The target is a methyltransferase from Alphaproteobacteria, and the chain used here may be a single domain of the full protein. The binding site is formed mainly by two helical stretches, with neighbouring loops and a short piece of strand at its margins. The binder is a 65-residue minibinder that presents two helices and a loop to this surface. All structures and outcomes described here are computational predictions, and none comes from an experiment.

Target sequence: MSGYLKEFFKQVVFRHTSLGAPRYQYNIEPIQIAEIINGIERSKANSGGCVVEIGLARGLTSKLIAEHIKRQSYDTMFYCLDTFSSFTKADLEFEYQTRGKTRGELVGFSYNDFEVWKSNFVQYPFVQPIQTDVSEFDFSTIAPINFCFLDVDLYVPTKKALENMLPHMAPGGVIAVDDVLDNNRWDGAFQAFMEFVSENRLLHRVSGNKCGVIEL

Starting binder sequence: GEFDEYGLTSKQVRIPLTVLAEFLEELRKEGDPDNKEFIEDTKKMIKALVKEYNVKDFDLDDYGI

Predicted starting complex, target first:
Amino acid sequence: MSGYLKEFFKQVVFRHTSLGAPRYQYNIEPIQIAEIINGIERSKANSGGCVVEIGLARGLTSKLIAEHIKRQSYDTMFYCLDTFSSFTKADLEFEYQTRGKTRGELVGFSYNDFEVWKSNFVQYPFVQPIQTDVSEFDFSTIAPINFCFLDVDLYVPTKKALENMLPHMAPGGVIAVDDVLDNNRWDGAFQAFMEFVSENRLLHRVSGNKCGVIEL
Amino acid sequence: GEFDEYGLTSKQVRIPLTVLAEFLEELRKEGDPDNKEFIEDTKKMIKALVKEYNVKDFDLDDYGI
């Protein structure tokens, strides 16, 4: 069977079964999980807002958050935003042309599927998956936001999500941002985060190696 | 620097550890073979938090880790 036919068959198997799914390394550090959980707990002082995750991959972080909301019986929606595909071409071209990244350096996970992800979360009536390019998403439709975990890797979607989300964050809200680490593969997120907090004069910290935290 | 200076304290990871332990038990109770990867990742996170933050009264054996 040719390499092209084998790859086609793998794509079909992945989309219709759990077999053949690519190995996915979960790169969220334990300290980042702690910051996410603490952020949700701290931000619940302003009840009536929602929880948001942007950049979902296969949904381990999403399932953890959903199970926590369920176990605590929090009266909140959990909005889960992703393209459910790979990075957009425009976002990648900015990295190549403006940030000096190479094309092989920024290969994203191409097997994420909206209907499969959605079906895995049907048991959580408060979970709302939204297939979107976050750079174009209207955050007023889900406002107010108590907590967001932002994990979209690249400069443009990180920067635009932060900028567009800020007016819709609840008082006392928390944003946790992955990949806030200089001189690494995903330092577009670092640049976006550092510019954003400076431009808006926000209190922030970096927890562990790469978890940017903004407390509003 | 050390976590105590630049990161969370051992007290600040106790609620996260409890949430992770509860999550691990739920994943096992579901019995879904597709959770195998999630179970292993959750175990790794619990171990790392306990060890890195020197959490003394969290017994890994209680959770089969």
């Amino acid at each position: 069977m040719s390499g092209y036919l084998k790859e086609f068959f793998k794509q079909v198997v992945f989309r219709h079964t759990s077999l053949g799914a690519p190995r996915y390394q979960y790169n969220i550090e334990p300290i980042q999980i702690a910051e996410i959980i603490n952020g949700i707990e701290r931000s619940k002082a302003n009840s009536g807002g929602c929880v948001v995750e942007i950049g979902l991959a296969r949904g381990l972080t999403s399932k953890l958050i959903a199970e926590h909301i369920k176990r605590q019986s929090y009266d909140t929606m959990f909005y889960c935003l992703d393209t459910f595909s790979s990075f957009t071409k425009a976002d990648l071209e900015f990295e190549y042309q403006t940030r000096g990244k190479t094309r092989g350096e920024l290969v994203g996970f191409s097997y994420n599927d909206f209907e499969v992800w959605k079906s895995n979360f049907v048991q959580y009536p408060f979970v709302q998956p939204i297939q979107t390019d976050v750079s174009e998403f209207d955050f007023s439709t889900i406002a107010p936001i108590n907590f967001c975990f932002l994990d979209v890797d690249l400069y443009v979607p990180t920067k635009k999500a932060l900028e567009n989300m800020l007016p819709h964050m609840a008082p006392g809200g928390v944003i946790a941002v992955d990949d806030v680490l200089d001189n690494n593969r995903w330092d577009g997120a670092f640049q976006a985060f550092m510019e954003f907090v400076s431009e808006n004069r926000l209190l922030h910290r970096v927890s562990g190696n790469k978890c940017g935290v903004i407390e509003l | 620097g050390e976590f105590d200076e630049y990161g969370l304290t051992s007290k600040q990871v106790r609620i996260p550890l409890t949430v992770l332990a509860e999550f691990l038990e739920e994943l096992r109770k579901e019995g879904d073979p597709d959770n195998k990867e999630f179970i292993e990742d959750t175990k790794k996170m619990i171990k790392a938090l306990v060890k890195e933050y020197n959490v003394k009264d969290f017994d890994l054996d209680d959770y089969g880790i």

Each step makes one or more substitutions in the binder and compares the result with the baseline, the best design up to that point.

## Step 1: position 20

With p.Leu20Asp, the design ranks far below the baseline. Leu20, in the binder's first helix, lies against target Ile33 and Leu64, whereas the aspartate variant cannot be placed on the target with confidence. A carboxylate is costly to remove from water, and these hydrocarbon side chains probably offer it no compensation.

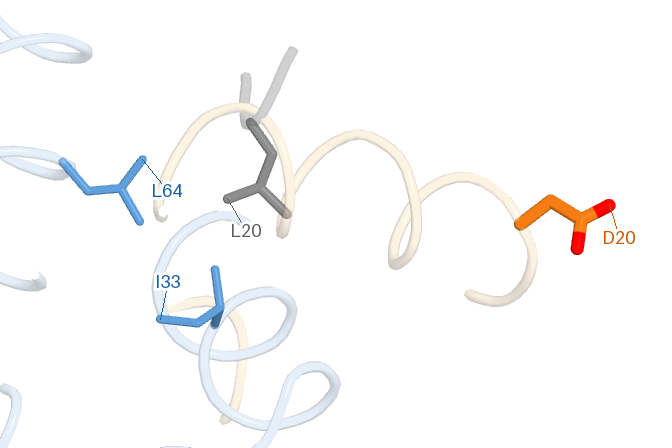
The p.Leu20Asp variant is laid onto the earlier pose beside target Ile33 and Leu64, with the old side chain in gray, the new one in orange and target residues in blue. Here and below, any dashes link polar atoms that lie close in one sampled model; the text goes by what most predictions agree on, which may be fewer bonds.

## Step 2: positions 6 and 16

The pair p.Tyr6Phe/p.Pro16Val is predicted to bind much worse. Binder Tyr6, a loop residue that only grazes target Val206 and Ser207, meets target Pro30 once it becomes phenylalanine. In the first helix, Pro16 rests on target Ala34, Ile37 and Asn38, but valine sits against Pro30, Ile33 and Ala34. The binder shifts, separating its Leu8, Leu20 and Leu27 from target Glu35, Leu64 and Lys63, respectively. This step alone cannot assign the loss to either substitution.

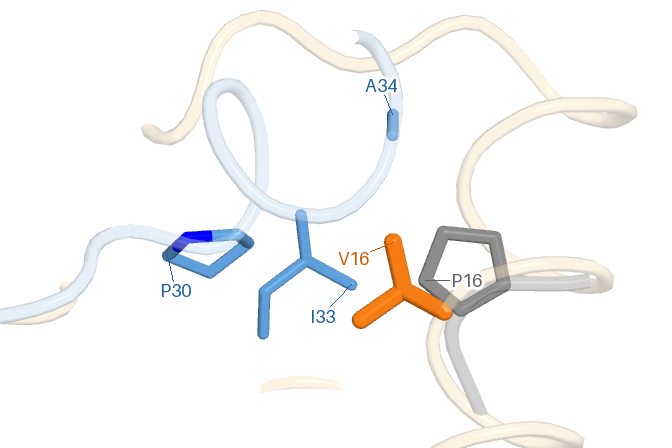
Substitution p.Pro16Val is shown with target Pro30, Ile33 and Ala34, the old binder laid onto the new pose.

## Step 3: positions 16 and 37

For p.Pro16Tyr/p.Glu37Lys, predicted affinity decreases sharply, and no reliable binding mode emerges. Tyrosine may be too bulky for the space proline occupies beside target Ala34, Ile37 and Asn38. In the binder's second helix, lysine replaces a glutamate that forms a salt bridge with target Arg58, so attraction could become repulsion. Either effect might account for the result.

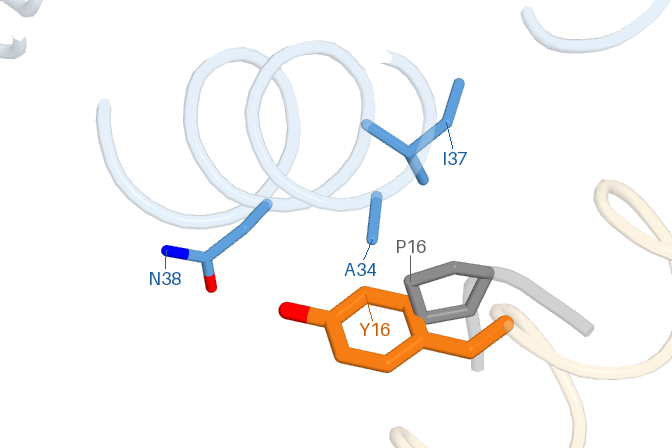
Substitution p.Pro16Tyr is shown with target Ala34, Ile37 and Asn38.

## Step 4: position 20

The p.Leu20Thr variant ranks much lower. As with aspartate, the leucine's fit against target Ile33 and Leu64 gives way to an uncertain placement of the whole binder. Threonine is neutral, so charge cannot be the only problem at this position. Both replacements are shorter and more polar than leucine, suggesting that the patch needs a nonpolar side chain with enough reach.

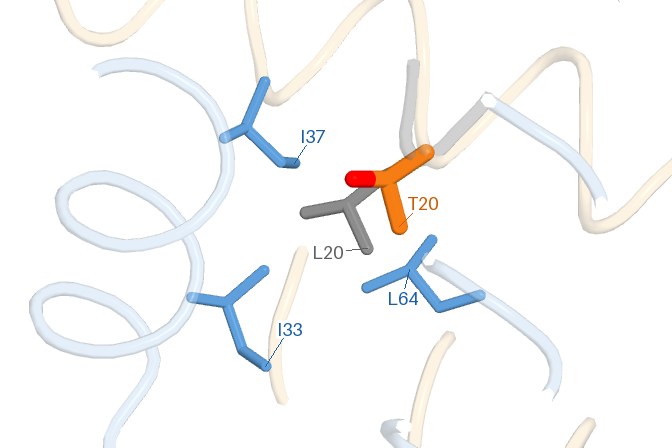
The p.Leu20Thr variant is laid onto the earlier pose near target Ile33, Ile37 and Leu64.

## Step 5: position 23

Introducing p.Phe23Tyr causes a large decrease in predicted affinity. Phe23, in the binder's first helix, nestles among target Leu60, Lys63, Leu64 and Glu67. The tyrosine variant adopts a different pose in which the ring keeps only Leu60 from that group. The added hydroxyl may find neither room nor a hydrogen-bonding partner in the original arrangement.

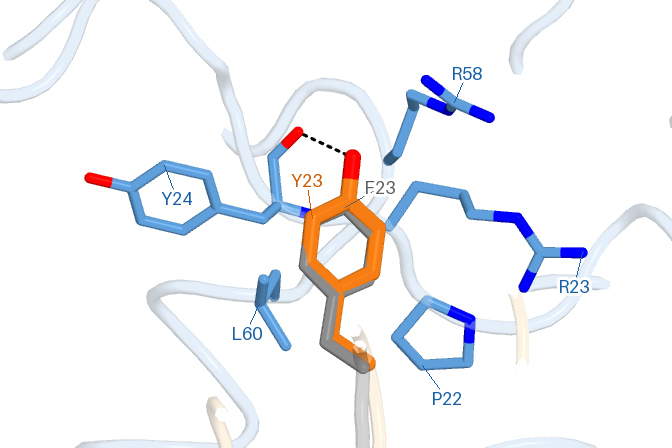
Substitution p.Phe23Tyr is shown with target Pro22, Arg23, Tyr24, Arg58 and Leu60, the old binder laid onto the new pose.

## Step 6: positions 26 and 41

With p.Glu26Gln/p.Asp41Ile, the design ranks higher and becomes the baseline. Binder Glu26, in the first helix, holds its negative charge close to target Glu67; glutamine keeps the contact without the repulsion. In the second helix, isoleucine takes over the aspartate's contacts with target Tyr26 and Leu60, largely nonpolar neighbours that should suit it better. Binder Phe38 loses contact with target Lys63. Both substitutions remove a plausibly unfavourable charge, but their separate contributions are unknown.

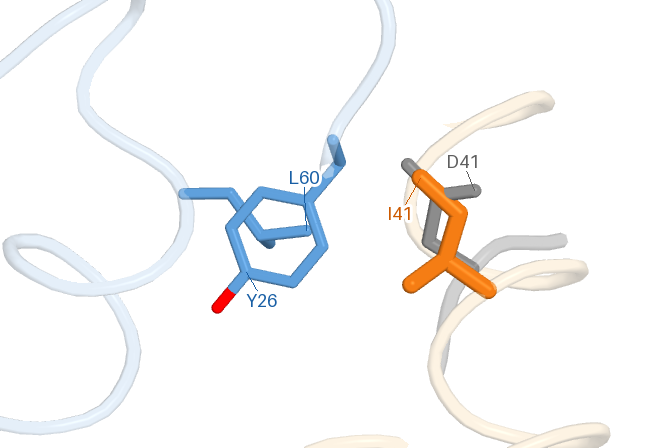
Substitution p.Asp41Ile is shown with target Tyr26 and Leu60.

## Step 7: position 23

The p.Phe23Leu variant is predicted to bind far worse than the new baseline. Where phenylalanine fits closely among target Leu60, Lys63, Leu64 and Glu67, leucine merely brushes Leu64, Glu67 and Arg71. The binder moves, bringing its Phe3 against target Met194 and Val206, but its Leu20 leaves target Leu64 and its Glu22 loses a salt bridge to target Arg71. Hydrophobicity alone appears insufficient here, and the size and flat shape of the ring probably matter.

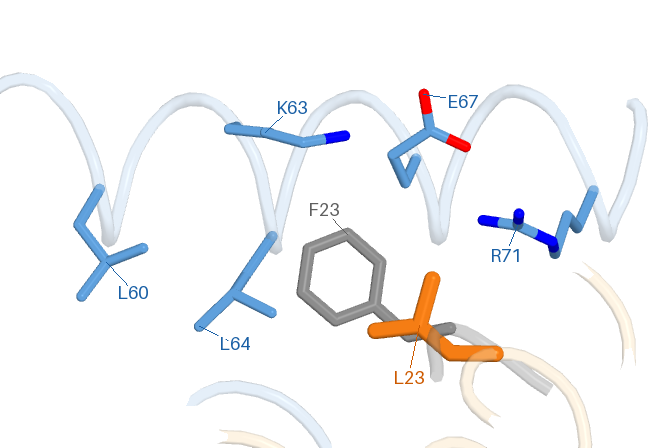
Substitution p.Phe23Leu is shown with target Leu60, Lys63, Leu64, Glu67 and Arg71.

## Step 8: position 23

Made on the current baseline, p.Phe23Tyr again ranks far lower. This time no dependable pose replaces the one in which phenylalanine meets target Leu60, Lys63, Leu64 and Glu67. Together, the leucine and tyrosine results suggest a close fit that tolerates neither a smaller side chain nor a polar tip on the ring.

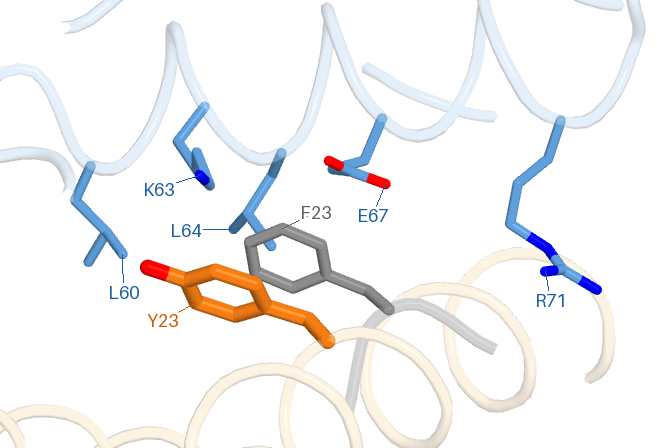
Substitution p.Phe23Tyr is shown with target Leu60, Lys63, Leu64, Glu67 and Arg71.

## Step 9: position 16

On its own, p.Pro16Val decreases predicted affinity steeply. Valine keeps target Ala34 but exchanges Ile37 and Asn38 for Ile33 as the binder slides. Binder Gln12 loses its backbone hydrogen bond to target Asn38, Leu8 leaves target Glu35, and Val19 moves from target His68 to Leu64. A new hydrogen bond between binder Glu30 and target Gln123 does not make up the difference. Valine is thus sufficient for a large loss, perhaps because proline's compact ring and constrained backbone set how the helix seats.

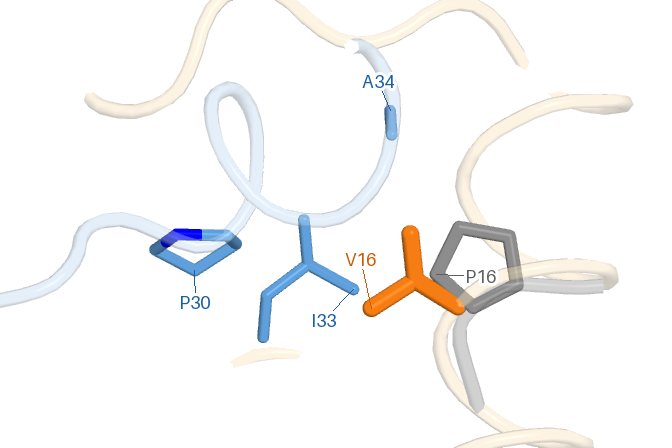
Substitution p.Pro16Val is shown with target Pro30, Ile33 and Ala34, the old binder laid onto the new pose.

## Step 10: position 15

With p.Ile15Lys, predicted affinity increases, and the substitution is carried forward. Ile15, in the binder's first helix, has only slight contact with target Ile37 and Glu41, whereas lysine lies against Glu41. A long, positive side chain plausibly suits this acidic neighbour, although no salt bridge is modelled. In the second helix, binder Glu37 and Phe38 gain contact with target Tyr24, Glu37 also hydrogen-bonding to its backbone, while binder Met45 loses target Ile33. These more distant adjustments may contribute too.

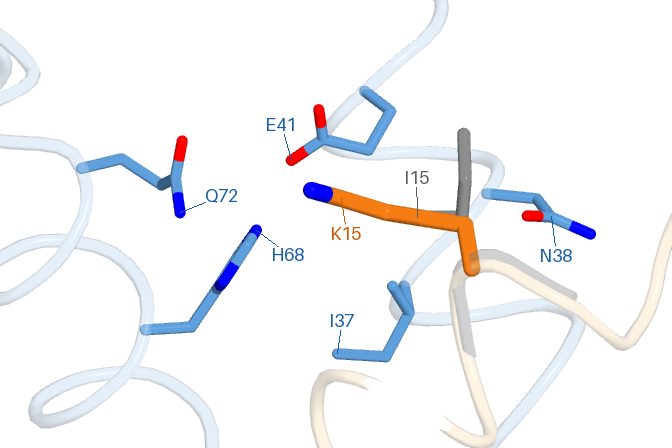
Substitution p.Ile15Lys is shown with target Ile37, Asn38, Glu41, His68 and Gln72.

## Step 11: positions 5 and 22

The pair p.Glu5Val/p.Glu22Asp ranks about level with the baseline and is not kept. Binder position 5, in the loop, only skims target Val206 with either residue. In the first helix, Asp22 preserves the glutamate's packing and salt bridge with target Arg71 and adds a backbone hydrogen bond to it. Either acidic side chain seems able to serve this arginine.

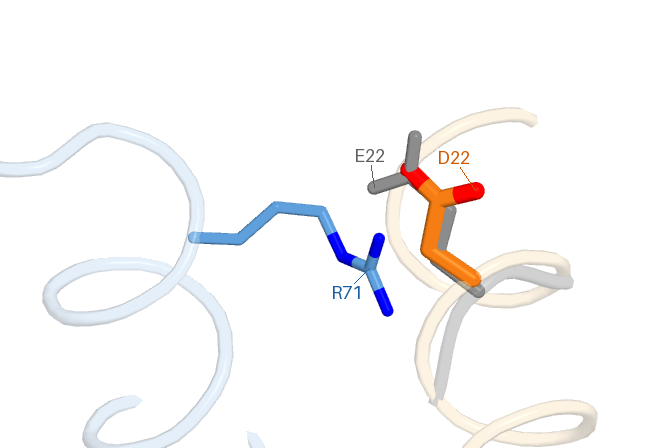
Substitution p.Glu22Asp is shown with target Arg71.

## Step 12: position 45

After p.Met45His, predicted affinity is essentially unchanged, so methionine stays. Met45, in the binder's second helix, covers target Tyr26, Glu29 and Pro30. Histidine trades Glu29 for Ile33 and forms a hydrogen bond to the backbone of target Ile28. Meanwhile, binder Glu37 and Phe38 lose their interactions with target Tyr24, so gains and losses may cancel.

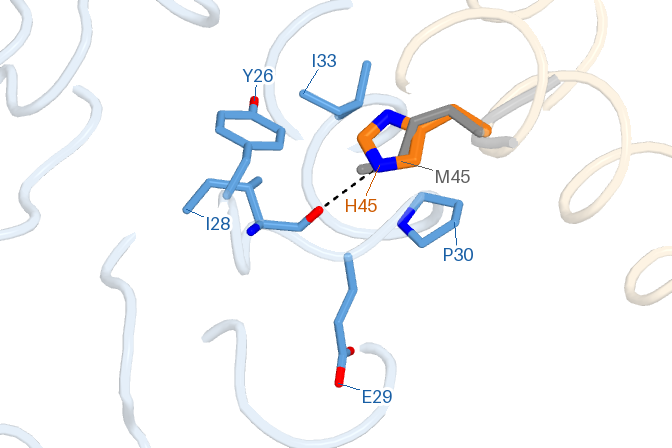
Substitution p.Met45His is shown with target Tyr26, Ile28, Glu29, Pro30 and Ile33.

## Step 13: positions 6 and 25

The p.Tyr6Asn/p.Glu25Gln variant is predicted to bind about as well as the baseline, which stands. Binder Tyr6 has no persistent target partner at this stage, and asparagine only grazes target Val206 and Gly208. Position 25, in the first helix, makes no lasting contact as either residue. Binder Glu37 loses its packing against target Tyr24, apparently at little cost.

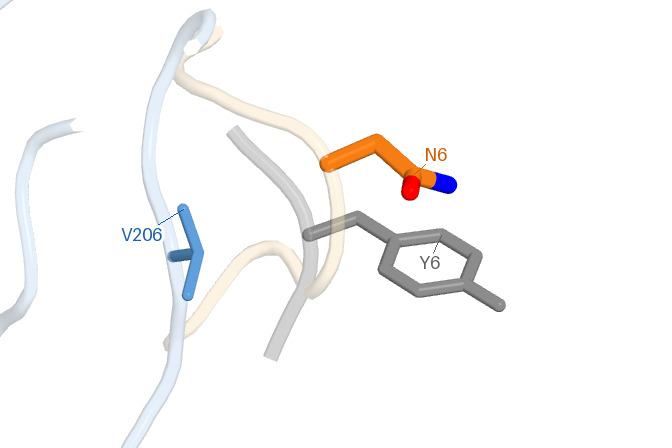
Substitution p.Tyr6Asn is shown with target Val206.

## Step 14: positions 38 and 49

With p.Phe38His/p.Leu49Val, the design ranks lower and is set aside. Both positions lie in the binder's second helix. Histidine retains the phenylalanine's contacts with target Tyr24 and Leu60 but is more polar, and valine scarcely reaches target Pro30, against which leucine rests. Reduced nonpolar packing is a likely cause, although it cannot be traced to one position.

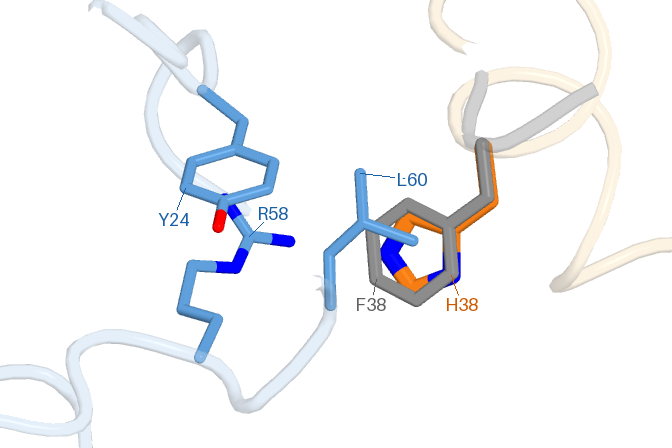
Substitution p.Phe38His is shown with target Tyr24, Arg58 and Leu60.

## Step 15: position 6

Taken alone, p.Tyr6Asn leaves the ranking much as it was and is not adopted. Unlike the tyrosine, which has no stable target contact, Asn6 forms a hydrogen bond between its backbone and that of target Gly208. Such a bond in a peripheral loop may do little more than replace one with water.

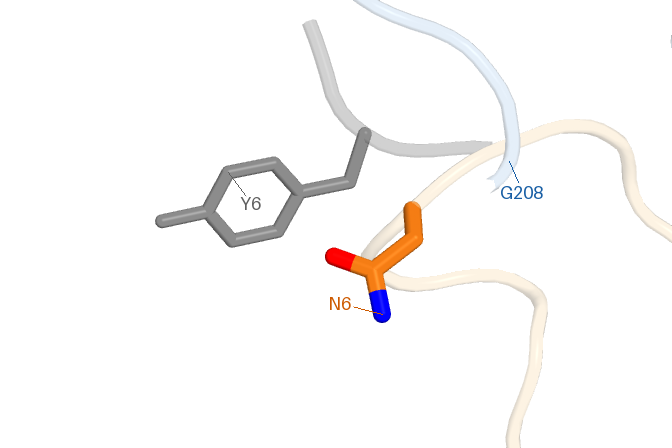
Substitution p.Tyr6Asn is shown with target Gly208, the old binder laid onto the new pose.

## Step 16: position 52

For p.Glu52Gln, predicted affinity stays about the same, and the baseline is retained. Neither residue at this position in the binder's second helix engages the target consistently, which probably explains why removing the charge matters so little.

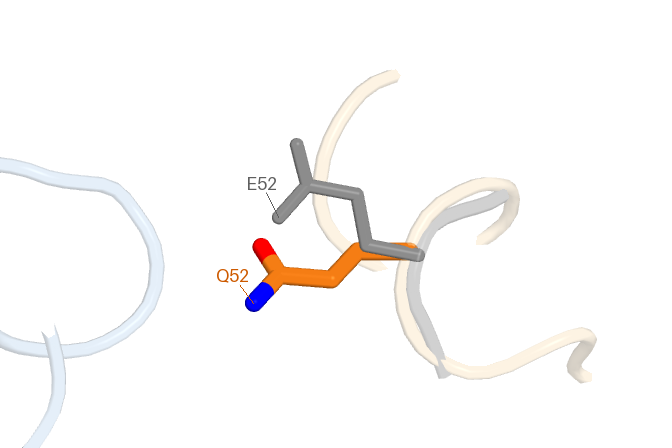
Substitution p.Glu52Gln is shown with no target residue close enough to be drawn.

## The resulting design

The best design is that of step 10, carrying p.Ile15Lys/p.Glu26Gln/p.Asp41Ile. It ranks far above the starting binder, and its interface is predicted with confidence.

Final binder sequence: GEFDEYGLTSKQVRKPLTVLAEFLEQLRKEGDPDNKEFIEITKKMIKALVKEYNVKDFDLDDYGI

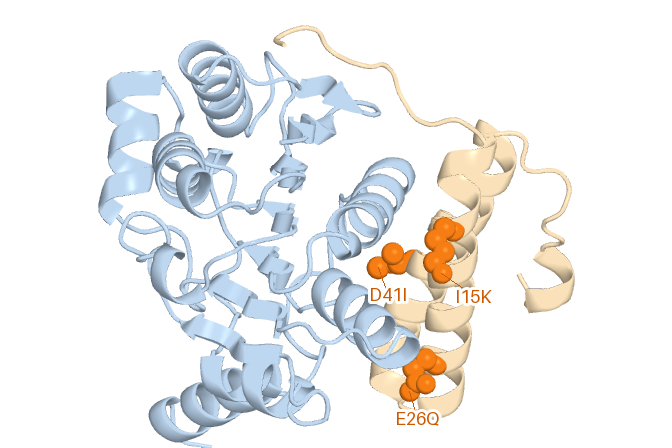
The final complex is shown with the target in pale blue, the binder in pale orange and the side chains that differ from the start as orange spheres.

The predictions favour a binder anchored by closely fitting nonpolar residues in its first helix: proline at 16 against target Ala34, Ile37 and Asn38, leucine at 20 against Ile33 and Leu64, and phenylalanine at 23 among Leu60, Lys63, Leu64 and Glu67. In the second helix they favour hydrophobic side chains at 38, 41 and 49, covering target Tyr24, Tyr26, Leu60 and Pro30, although this evidence comes from paired substitutions.

Around that core, the preferred arrangement places lysine at binder position 15 beside target Glu41 and a neutral residue at 26 beside Glu67, while keeping acids at 22 and 37 opposite target Arg71 and Arg58. Binder positions 5, 6, 25, 45 and 52 appear more tolerant. The changes to avoid, according to the predictions, are short polar residues at 20, valine and probably bulky residues at 16, and even conservative replacements of Phe23.